Client: The target is a DUF7674 domain-containing protein from Zooshikella ganghwensis, and the binder is an antibody Fv. The sequences are these.
Target: MSQSEFVYKLLSVCGGISSRWAGHLEFWEGEEAGHYNDMAVIVSYVVDSRVNNATDEFEVIFAIVEDAVNSSIRDTSELAIIGFLEGILLVGSHKGLTSKDFNDWLGVASNKSILELEQYFEGNT
Starting design: VH: QVQLVQSGAEVKKPGSSVKVSCKVSGGSKFFGFINWVRQAPGQGLEWMGRIMPSSGETNYAQKFQGRVTITADESTSTAYMELSSLRSEDTAVYYCARGPFIGLFLIWGQGTMVTVSS VL: DIQMTQSPSSLSASVGDRVTITCQASQDIRNRTNWYQHKPGKAPNLLISDAANLMTGVPSRFSGSGSGTHFTFTISSLQPEDIATYYCQHMRSSSGATFGQGTKLEIK

The two are predicted to dock like this:
Amino acid sequence: MSQSEFVYKLLSVCGGISSRWAGHLEFWEGEEAGHYNDMAVIVSYVVDSRVNNATDEFEVIFAIVEDAVNSSIRDTSELAIIGFLEGILLVGSHKGLTSKDFNDWLGVASNKSILELEQYFEGNT
Amino acid sequence: QVQLVQSGAEVKKPGSSVKVSCKVSGGSKFFGFINWVRQAPGQGLEWMGRIMPSSGETNYAQKFQGRVTITADESTSTAYMELSSLRSEDTAVYYCARGPFIGLFLIWGQGTMVTVSS
Amino acid sequence: DIQMTQSPSSLSASVGDRVTITCQASQDIRNRTNWYQHKPGKAPNLLISDAANLMTGVPSRFSGSGSGTHFTFTISSLQPEDIATYYCQHMRSSSGATFGQGTKLEIK
Repeated sequence: MSQSEFVYKLLSVCGGISSRWAGHLEFWEGEEAGHYNDMAVIVSYVVDSRVNNATDEFEVIFAIVEDAVNSSIRDTSELAIIGFLEGILLVGSHKGLTSKDFNDWLGVASNKSILELEQYFEGNT
Repeated sequence: QVQLVQSGAEVKKPGSSVKVSCKVSGGSKFFGFINWVRQAPGQGLEWMGRIMPSSGETNYAQKFQGRVTITADESTSTAYMELSSLRSEDTAVYYCARGPFIGLFLIWGQGTMVTVSS
Repeated sequence: DIQMTQSPSSLSASVGDRVTITCQASQDIRNRTNWYQHKPGKAPNLLISDAANLMTGVPSRFSGSGSGTHFTFTISSLQPEDIATYYCQHMRSSSGATFGQGTKLEIK
């Protein structure tokens, strides 16, 4: 699974993301945002969905993320870990969330990556 | 705790080059974007460029284009910034910095003083 | 390239004062502005991301606001440990990263 396929798979299951995504494309019109900036939009959507307890899509979203974390395509697994998982920890912390707020949906590889990433962050309670 | 640990202070002659290292300490296997920022005495912070080590993709500030080279060695978890054709105006503290997104500098190295003098 | 212009370049205030620093972008950057604190002999410290998001562990007296081209950073009640130079910083993939020129904050 390529980085582009990973991003589009996530977009396809984020049923409420369309207005955010349209605004993102409008901001970057005439330029490529890059997959990490694309991922930041998805991360913001997922964190806001968690804050609102709108988690119906999370089983599928986090299954796609788990597949990407386990991808043999290094660029894709790195985007999943650094872009998505690290992103939800950072953005989530601004909203009072921790990794525990996503535990029900984190796969085995995703949870291992979260534990490694948490070595970078202090005071995330 | 993960840290960015930089190489020691250097004194250089005008016209020479300097290569500063930035090592990830504390066991992370992924860099993310590694950025280089400097501060000359009495001046503000100045972004020099960045690398994504997994792809080797670089982006340089226009001011440094042609004089700066940013590289990474994933086997040693180390990024490098090389600045050539040094001038006295290049005397500065040089920092490496990292974050999960482009242009977000969450984790910083301790800084490396580079002095350019005759 | 996007330029970030800070005002004022230096500021002297008393403990307990409300301090306001502004940053203006040369073009619309939505909320893509971060704020850093830089003390001599230390690495810069990220205080605020995306105009208004206070980083974990940063005191609540710090705040940010703004969108588009005009951004504001505020210390609601200045403390002695807040002596530093403060920088706004824009992030955009096509332009790289750009810092404002900094605001040196001193205590009277």
I count residues sequentially along each chain as shown. What does the site look like?

Consultant: It is mostly helical, and it mixes greasy and acidic surface. The target offers aromatics (F27, W28, Y36, Y120, F121), small or aliphatic residues (A40, V43, L90, V91) and acids (E31, E78, E86, E116). In the starting pose, heavy-chain F101 in CDR-H3 sits among target A40, G87, L90 and V91, while heavy-chain R98 forms a salt bridge with target E86. The light chain covers F27, W28 and E31. The structures and the effects on binding discussed here are all computational predictions, and none has been tested by experiment.

Client: Step 1 pairs heavy-chain F31M in CDR-H1 with heavy-chain I102F in CDR-H3. F31 has no lasting contact with the target, and I102 only grazes target N37. Is the pair likely to strengthen binding?

Consultant: No, it is probably neutral, so the starting design remains the incumbent. M31 still finds no stable partner and F102 still only grazes N37. Nearby phenylalanines and L104 pick up a few contacts, but neither mutated position gains a real foothold, which may be why little changes.

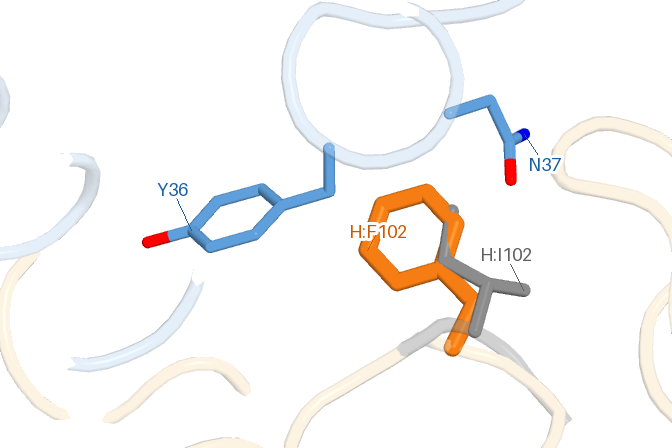
Heavy-chain I102F near target Y36 and N37, with the old side chain in gray, the new one in orange and the target in blue. Throughout, dashed lines are the polar contacts of just the one model drawn; the discussion ignores those that don't recur across predictions.

Client: Step 2 is heavy-chain R98L in CDR-H3 with light-chain S94V in CDR-L3. R98 holds the salt bridge to target E86, and S94 lightly touches target W28. Choose one label: beneficial, detrimental or neutral.

Consultant: Detrimental, and by a large margin in the predictions. The incumbent stands. The model cannot place the variant reliably, so its new contacts can't be read. A likely reason is that leucine has no charge to offer E86, though S94V changed at the same time.

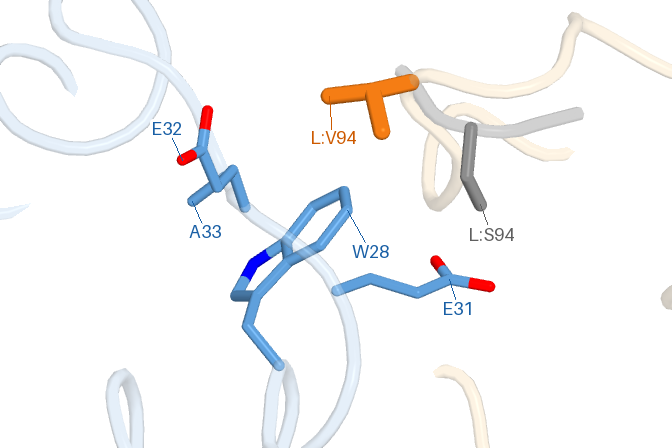
Light-chain S94V beside target W28, E31, E32 and A33.

Client: Step 3 tries heavy-chain R98N, again at the residue that pairs with target E86, together with light-chain L54T in CDR-L2. L54 makes only slight contact with target H94. Would you expect the pair to help this binder engage the target?

Consultant: No, it should hinder engagement severely, so the incumbent is kept. Again there is no dependable pose to inspect. Asparagine is polar but uncharged, so it can't replace the salt bridge to E86. That is the probable weakness, with the caveat that L54T came along.

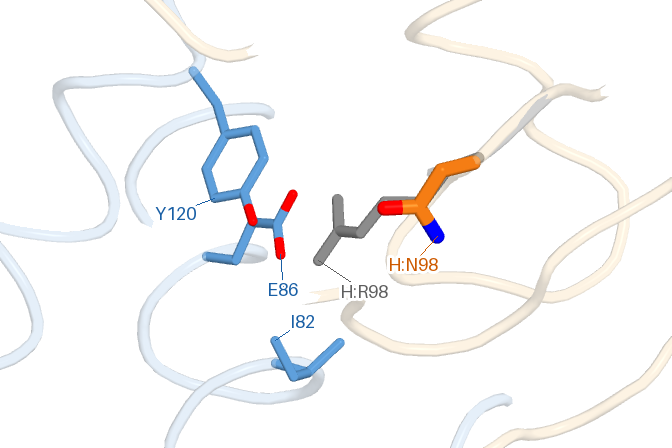
Heavy-chain R98N, laid onto the earlier design's pose, near target I82, E86 and Y120.

Client: Step 4 combines heavy-chain S28E in CDR-H1 with heavy-chain P100G in CDR-H3. S28 hydrogen-bonds to target Y120 and rests against it; P100 packs against target E86 and L90. Does the pair push predicted affinity up or down?

Consultant: Up, and strongly. The double mutant becomes the incumbent. E28 now sits near target E116, a like charge that offers no obvious benefit, and G100 touches I82 and E86 only lightly. Meanwhile, neighboring F101 adds packing on V43 and E86 and a backbone hydrogen bond to E86. Perhaps the smaller glycine lets F101 settle better, but the two mutations are not separated here.

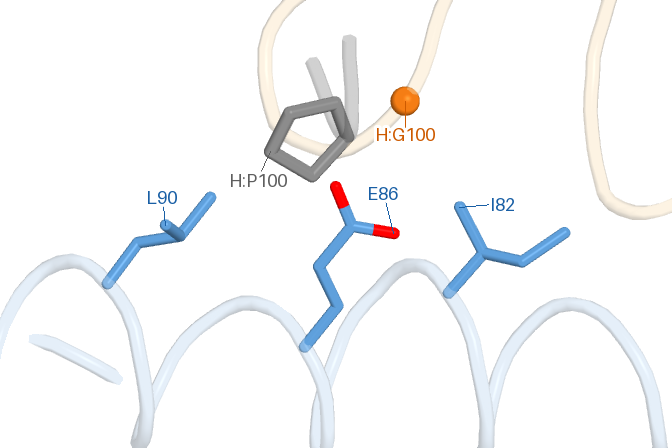
Heavy-chain P100G near target I82, E86 and L90.

Client: Step 5 changes that glycine, heavy-chain G100A, and adds light-chain R92Y in CDR-L3. R92 lies against target W28. Does this variant represent an improvement in binding to the target?

Consultant: No, a regression is predicted, and the incumbent stays. A100 makes only glancing contact with E86 and L90, while Y92 moves onto F27. F101 loses both its packing on E86 and its backbone hydrogen bond there. Even alanine's small added bulk may disturb F101, although R92Y could share the blame.

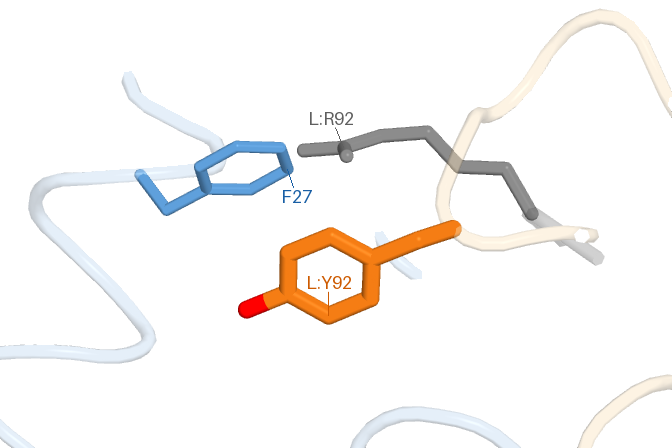
Light-chain R92Y beside target F27, with the old binder laid onto the new pose.

Client: Step 6 is heavy-chain F33Y in CDR-H1 plus light-chain R32N in CDR-L1. F33 packs on target Y36, and R32 hydrogen-bonds to target N37. Is that likely to strengthen binding?

Consultant: No, it probably weakens it a great deal, and the incumbent holds. Neither Y33 nor N32 keeps a steady contact with the target. Losing both footholds plausibly explains the drop, but the predictions can't say which loss matters more.

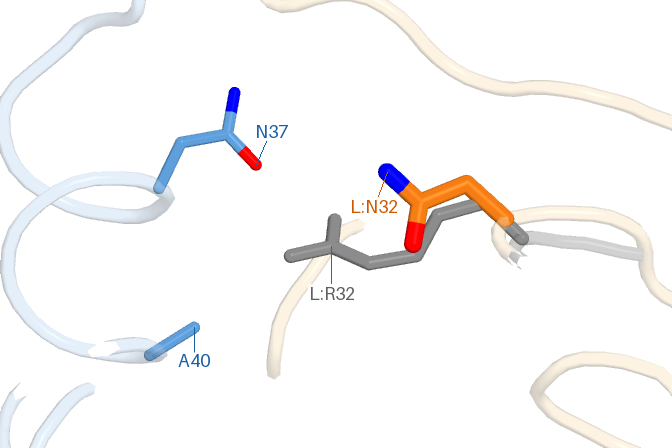
Light-chain R32N near target N37 and A40.

Client: Step 7 brings heavy-chain I102M in CDR-H3 and light-chain S94E in CDR-L3. I102 skims target A40, and S94 skims target E31. Which label fits: beneficial, detrimental or neutral?

Consultant: Beneficial, according to the predictions, so this pair joins the incumbent. M102 now packs on A40, and E94 packs on Y36. Heavy-chain M52 shifts from Y36 to E78, and the light chain gives up hydrogen bonds to N37 and A33. Methionine's long, flexible, nonpolar side chain suits a small hydrophobic partner like A40, but the gain belongs to the pair.

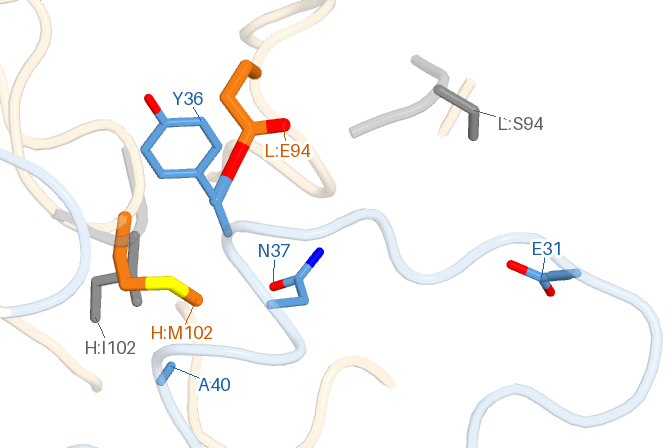
Heavy-chain I102M and light-chain S94E around target E31, Y36, N37 and A40.

Client: Step 8 is heavy-chain L106K in CDR-H3 with light-chain S95G in CDR-L3. L106 packs on target L90 and F121; S95 has no firm contact. Should the pair help the binder engage the target?

Consultant: Engagement seems unaffected in the model, so the incumbent stays. K106 keeps F121 but leaves L90, which heavy-chain L104 now covers. G95 remains uninvolved. That substitution of one leucine for another at L90 may account for the even result.

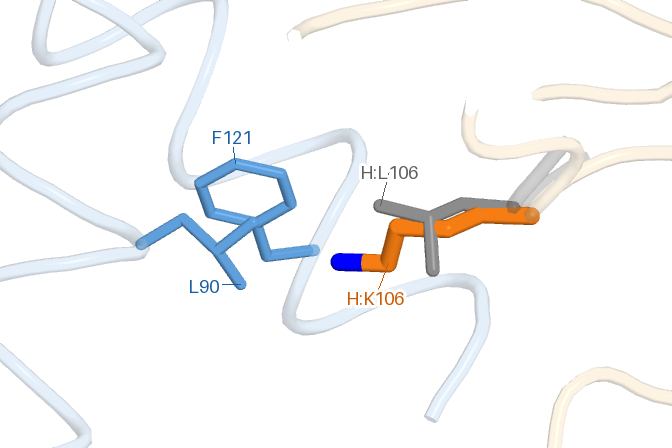
Heavy-chain L106K near target L90 and F121.

Client: Step 9 is all light chain: R32K in CDR-L1 and S49G in the framework. R32 has no lasting contact in this incumbent, and S49 just reaches target H94. Up or down for predicted affinity?

Consultant: Down, so the incumbent is unchanged. Neither K32 nor G49 has a steady contact. Heavy-chain K29 even gains a salt bridge with target E116, so the listed contacts don't really explain the predicted decline.

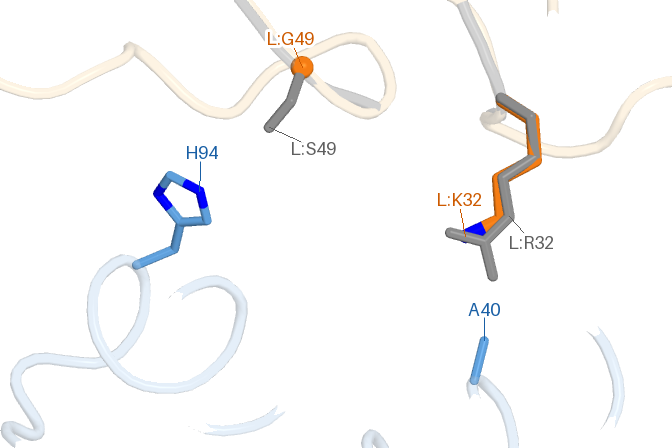
Light-chain S49G and R32K near target A40 and H94.

Client: Step 10 pairs heavy-chain E28Q in CDR-H1 with light-chain E94Y in CDR-L3. E28 has no steady partner, while E94 packs on target Y36. Is this an improvement in binding?

Consultant: No; predicted binding is neither better nor worse, and the incumbent remains. Q28 hydrogen-bonds to target Q119 and packs on Y120, and Y94 still packs on Y36. Against that, heavy-chain S54 loses its packing on target R74. The new contacts evidently add no net advantage in the model.

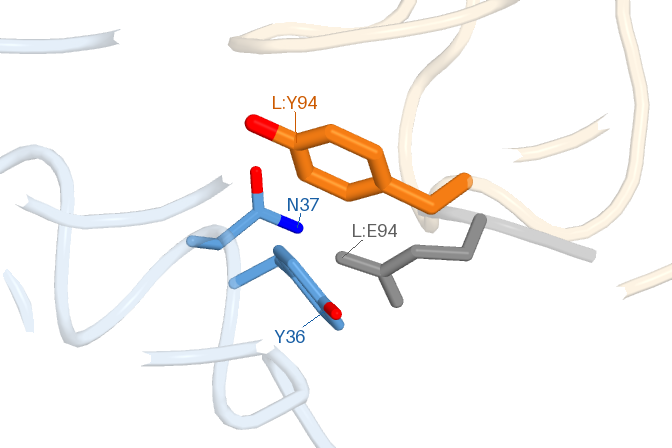
Light-chain E94Y near target Y36 and N37.

Client: Step 11 returns to the salt bridge with heavy-chain R98Y, alongside heavy-chain M102I. R98 pairs with target E86, and M102 packs on target A40. Is the combination likely to strengthen binding?

Consultant: No, it probably weakens it badly, so the incumbent survives. Y98 does hydrogen-bond to E86 and packs on Y120 and F121, while I102 falls back to a light touch on A40. Tyrosine's contacts seem a poor substitute for arginine's positive charge beside that acid, though M102I may contribute.

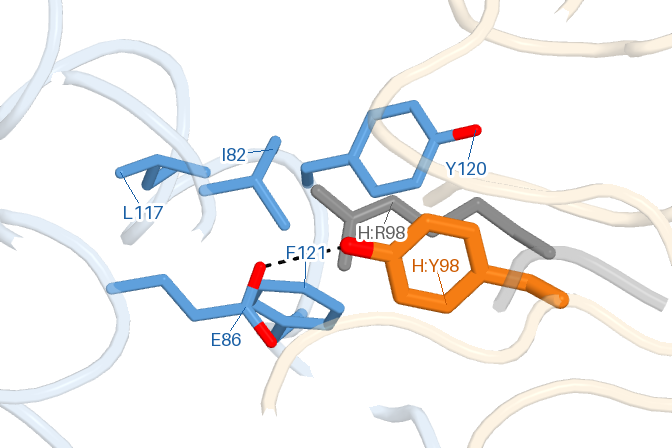
Heavy-chain R98Y among target I82, E86, L117, Y120 and F121.

Client: Step 12 is heavy-chain R98D, at the same salt bridge to target E86, with light-chain R30Y in CDR-L1. R30 packs on target F27. Beneficial, detrimental or neutral?

Consultant: Detrimental, and heavily so by prediction. The incumbent is retained. The model gives no trustworthy placement for either new residue. Aspartate would bring a negative charge toward E86, where repulsion is expected; R30Y's share is unknown.

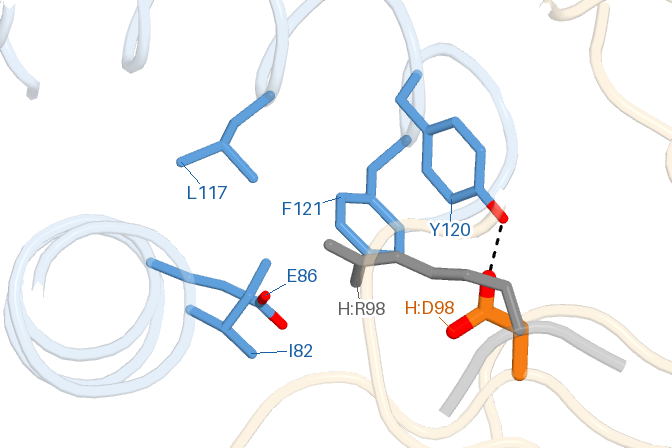
Heavy-chain R98D near target I82, E86, L117, Y120 and F121.

Client: Step 13 is heavy-chain K29R in CDR-H1 with heavy-chain L106Q in CDR-H3. K29 makes slight contact with target Y120, and L106 packs on target L90 and F121. Would you expect the pair to help?

Consultant: Yes, the predictions say it should help, and the pair enters the incumbent. R29 packs on target E116, forms a salt bridge with it, and makes a backbone hydrogen bond to Y120. Q106 keeps F121 but not L90, which light-chain M55 now reaches. The new charge pairing is a plausible source of the predicted gain, but L106Q has not been tried apart from it.

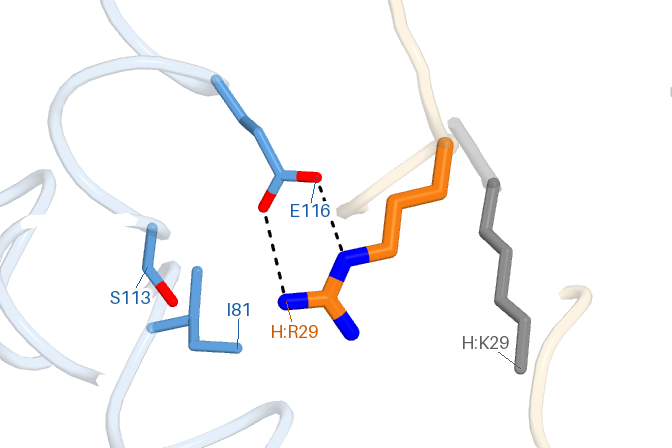
Heavy-chain K29R near target I81, S113 and E116.

Client: Step 14 tries heavy-chain F33R in CDR-H1 and light-chain T56N in CDR-L2. F33 now brushes target Y36, and T56 brushes target S93 and N124. Up or down?

Consultant: Neither direction, it seems from the predictions, so the incumbent stays put. R33 makes only weak contact with Y36 and I82, and N56 has no steady partner. Heavy-chain S54 gains a hydrogen bond to target E78, but heavy-chain G32 and M52 lose their contacts with that same residue. Those changes may roughly cancel.

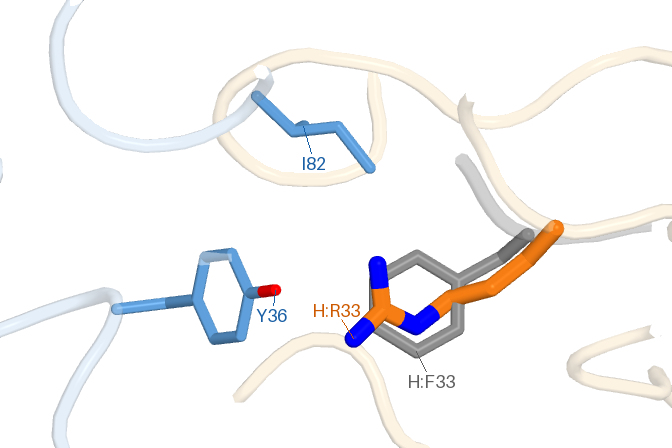
Heavy-chain F33R near target Y36 and I82.

Client: Step 15 is heavy-chain G32I in CDR-H1 with heavy-chain F101M in CDR-H3. G32 gives a backbone hydrogen bond to target E78. F101 packs on target A40, V43, G83, E86, G87, L90 and V91, with a backbone hydrogen bond to E86. An improvement?

Consultant: No, a large regression is predicted, and the incumbent is kept. I32 packs on E78 and I82, but M101 retains only A40, V43 and G87. Methionine lacks phenylalanine's broad aromatic ring, which probably costs much of that packing. G32I may add to the damage.

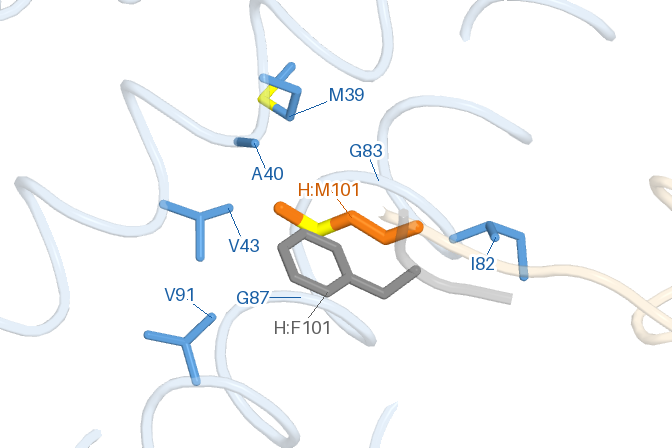
Heavy-chain F101M among target M39, A40, V43, I82, G83, G87 and V91.

Client: Step 16 puts tryptophan in two places: heavy-chain F33W in CDR-H1 and light-chain R30W in CDR-L1. F33 only grazes target Y36; R30 packs on target F27. Is the pair likely to strengthen binding?

Consultant: No, it probably weakens it, and the incumbent stands. W33 has no steady contact, while W30 still packs on F27. Elsewhere, heavy-chain R29 loses its backbone hydrogen bond to Y120, and heavy-chain F31 loses contact with I81 and E116. Contacts shift in both directions, so the cause stays unclear.

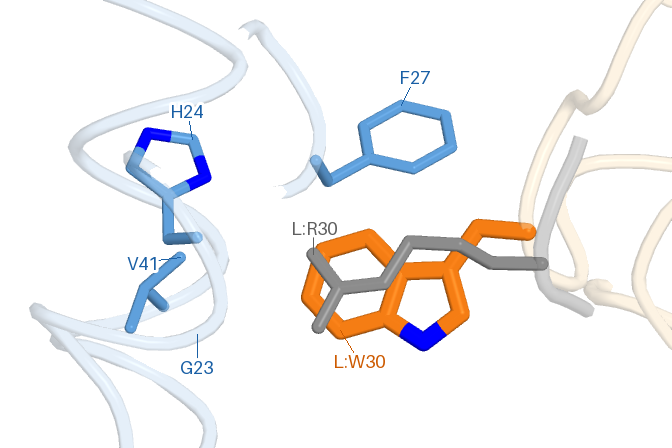
Light-chain R30W near target G23, H24, F27 and V41.

Client: Which design comes out on top?

Consultant: The incumbent from step 13, predicted to be far better than the start. It carries heavy-chain S28E, K29R, P100G, I102M and L106Q, plus light-chain S94E.
Final design: VH: QVQLVQSGAEVKKPGSSVKVSCKVSGGERFFGFINWVRQAPGQGLEWMGRIMPSSGETNYAQKFQGRVTITADESTSTAYMELSSLRSEDTAVYYCARGGFMGLFQIWGQGTMVTVSS VL: DIQMTQSPSSLSASVGDRVTITCQASQDIRNRTNWYQHKPGKAPNLLISDAANLMTGVPSRFSGSGSGTHFTFTISSLQPEDIATYYCQHMRSESGATFGQGTKLEIK

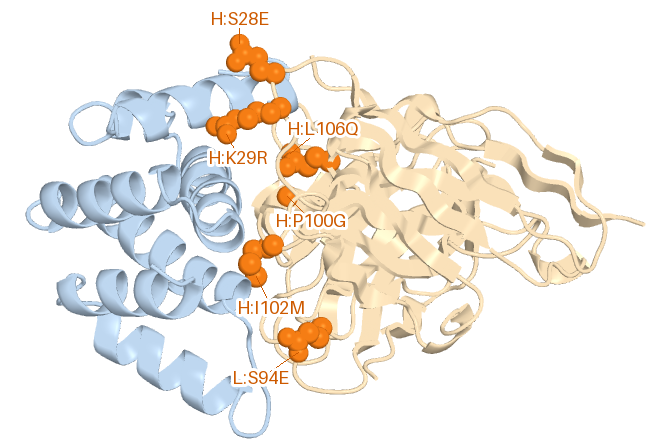
The whole final complex, with the target in pale blue, the binder in pale orange and the side chains that differ from the start as orange spheres.

Client: So what does this target want from a binder?

Consultant: The predictions favor a positive charge at heavy-chain 98, facing target E86. Leucine, asparagine, tyrosine and aspartate all fare far worse there, though each arrived with a second mutation. Heavy-chain 101 favors a large aromatic to fill the surface from A40 to V91; methionine, tried alongside G32I, looks like a poor replacement. Next to it, position 100 seems to want glycine, since proline and alanine both belong to weaker pairs.

Around that core, arginine at heavy-chain 29 suits target E116, and methionine at 102 suits A40, each with credit shared with a partner. Position 106 is more tolerant, as leucine, lysine and glutamine all keep F121. Heavy-chain 33 is unresolved: tyrosine, arginine and tryptophan bring no gain.

On the light chain, keeping arginine at 30, 32 and 92 is the cautious choice, because every pair that replaced one ranked worse in the predictions. Position 94 accepts glutamate or tyrosine against Y36. Above all, the predictions favor keeping the charge opposite E86, keeping the aromatic at 101, and avoiding added bulk at 100.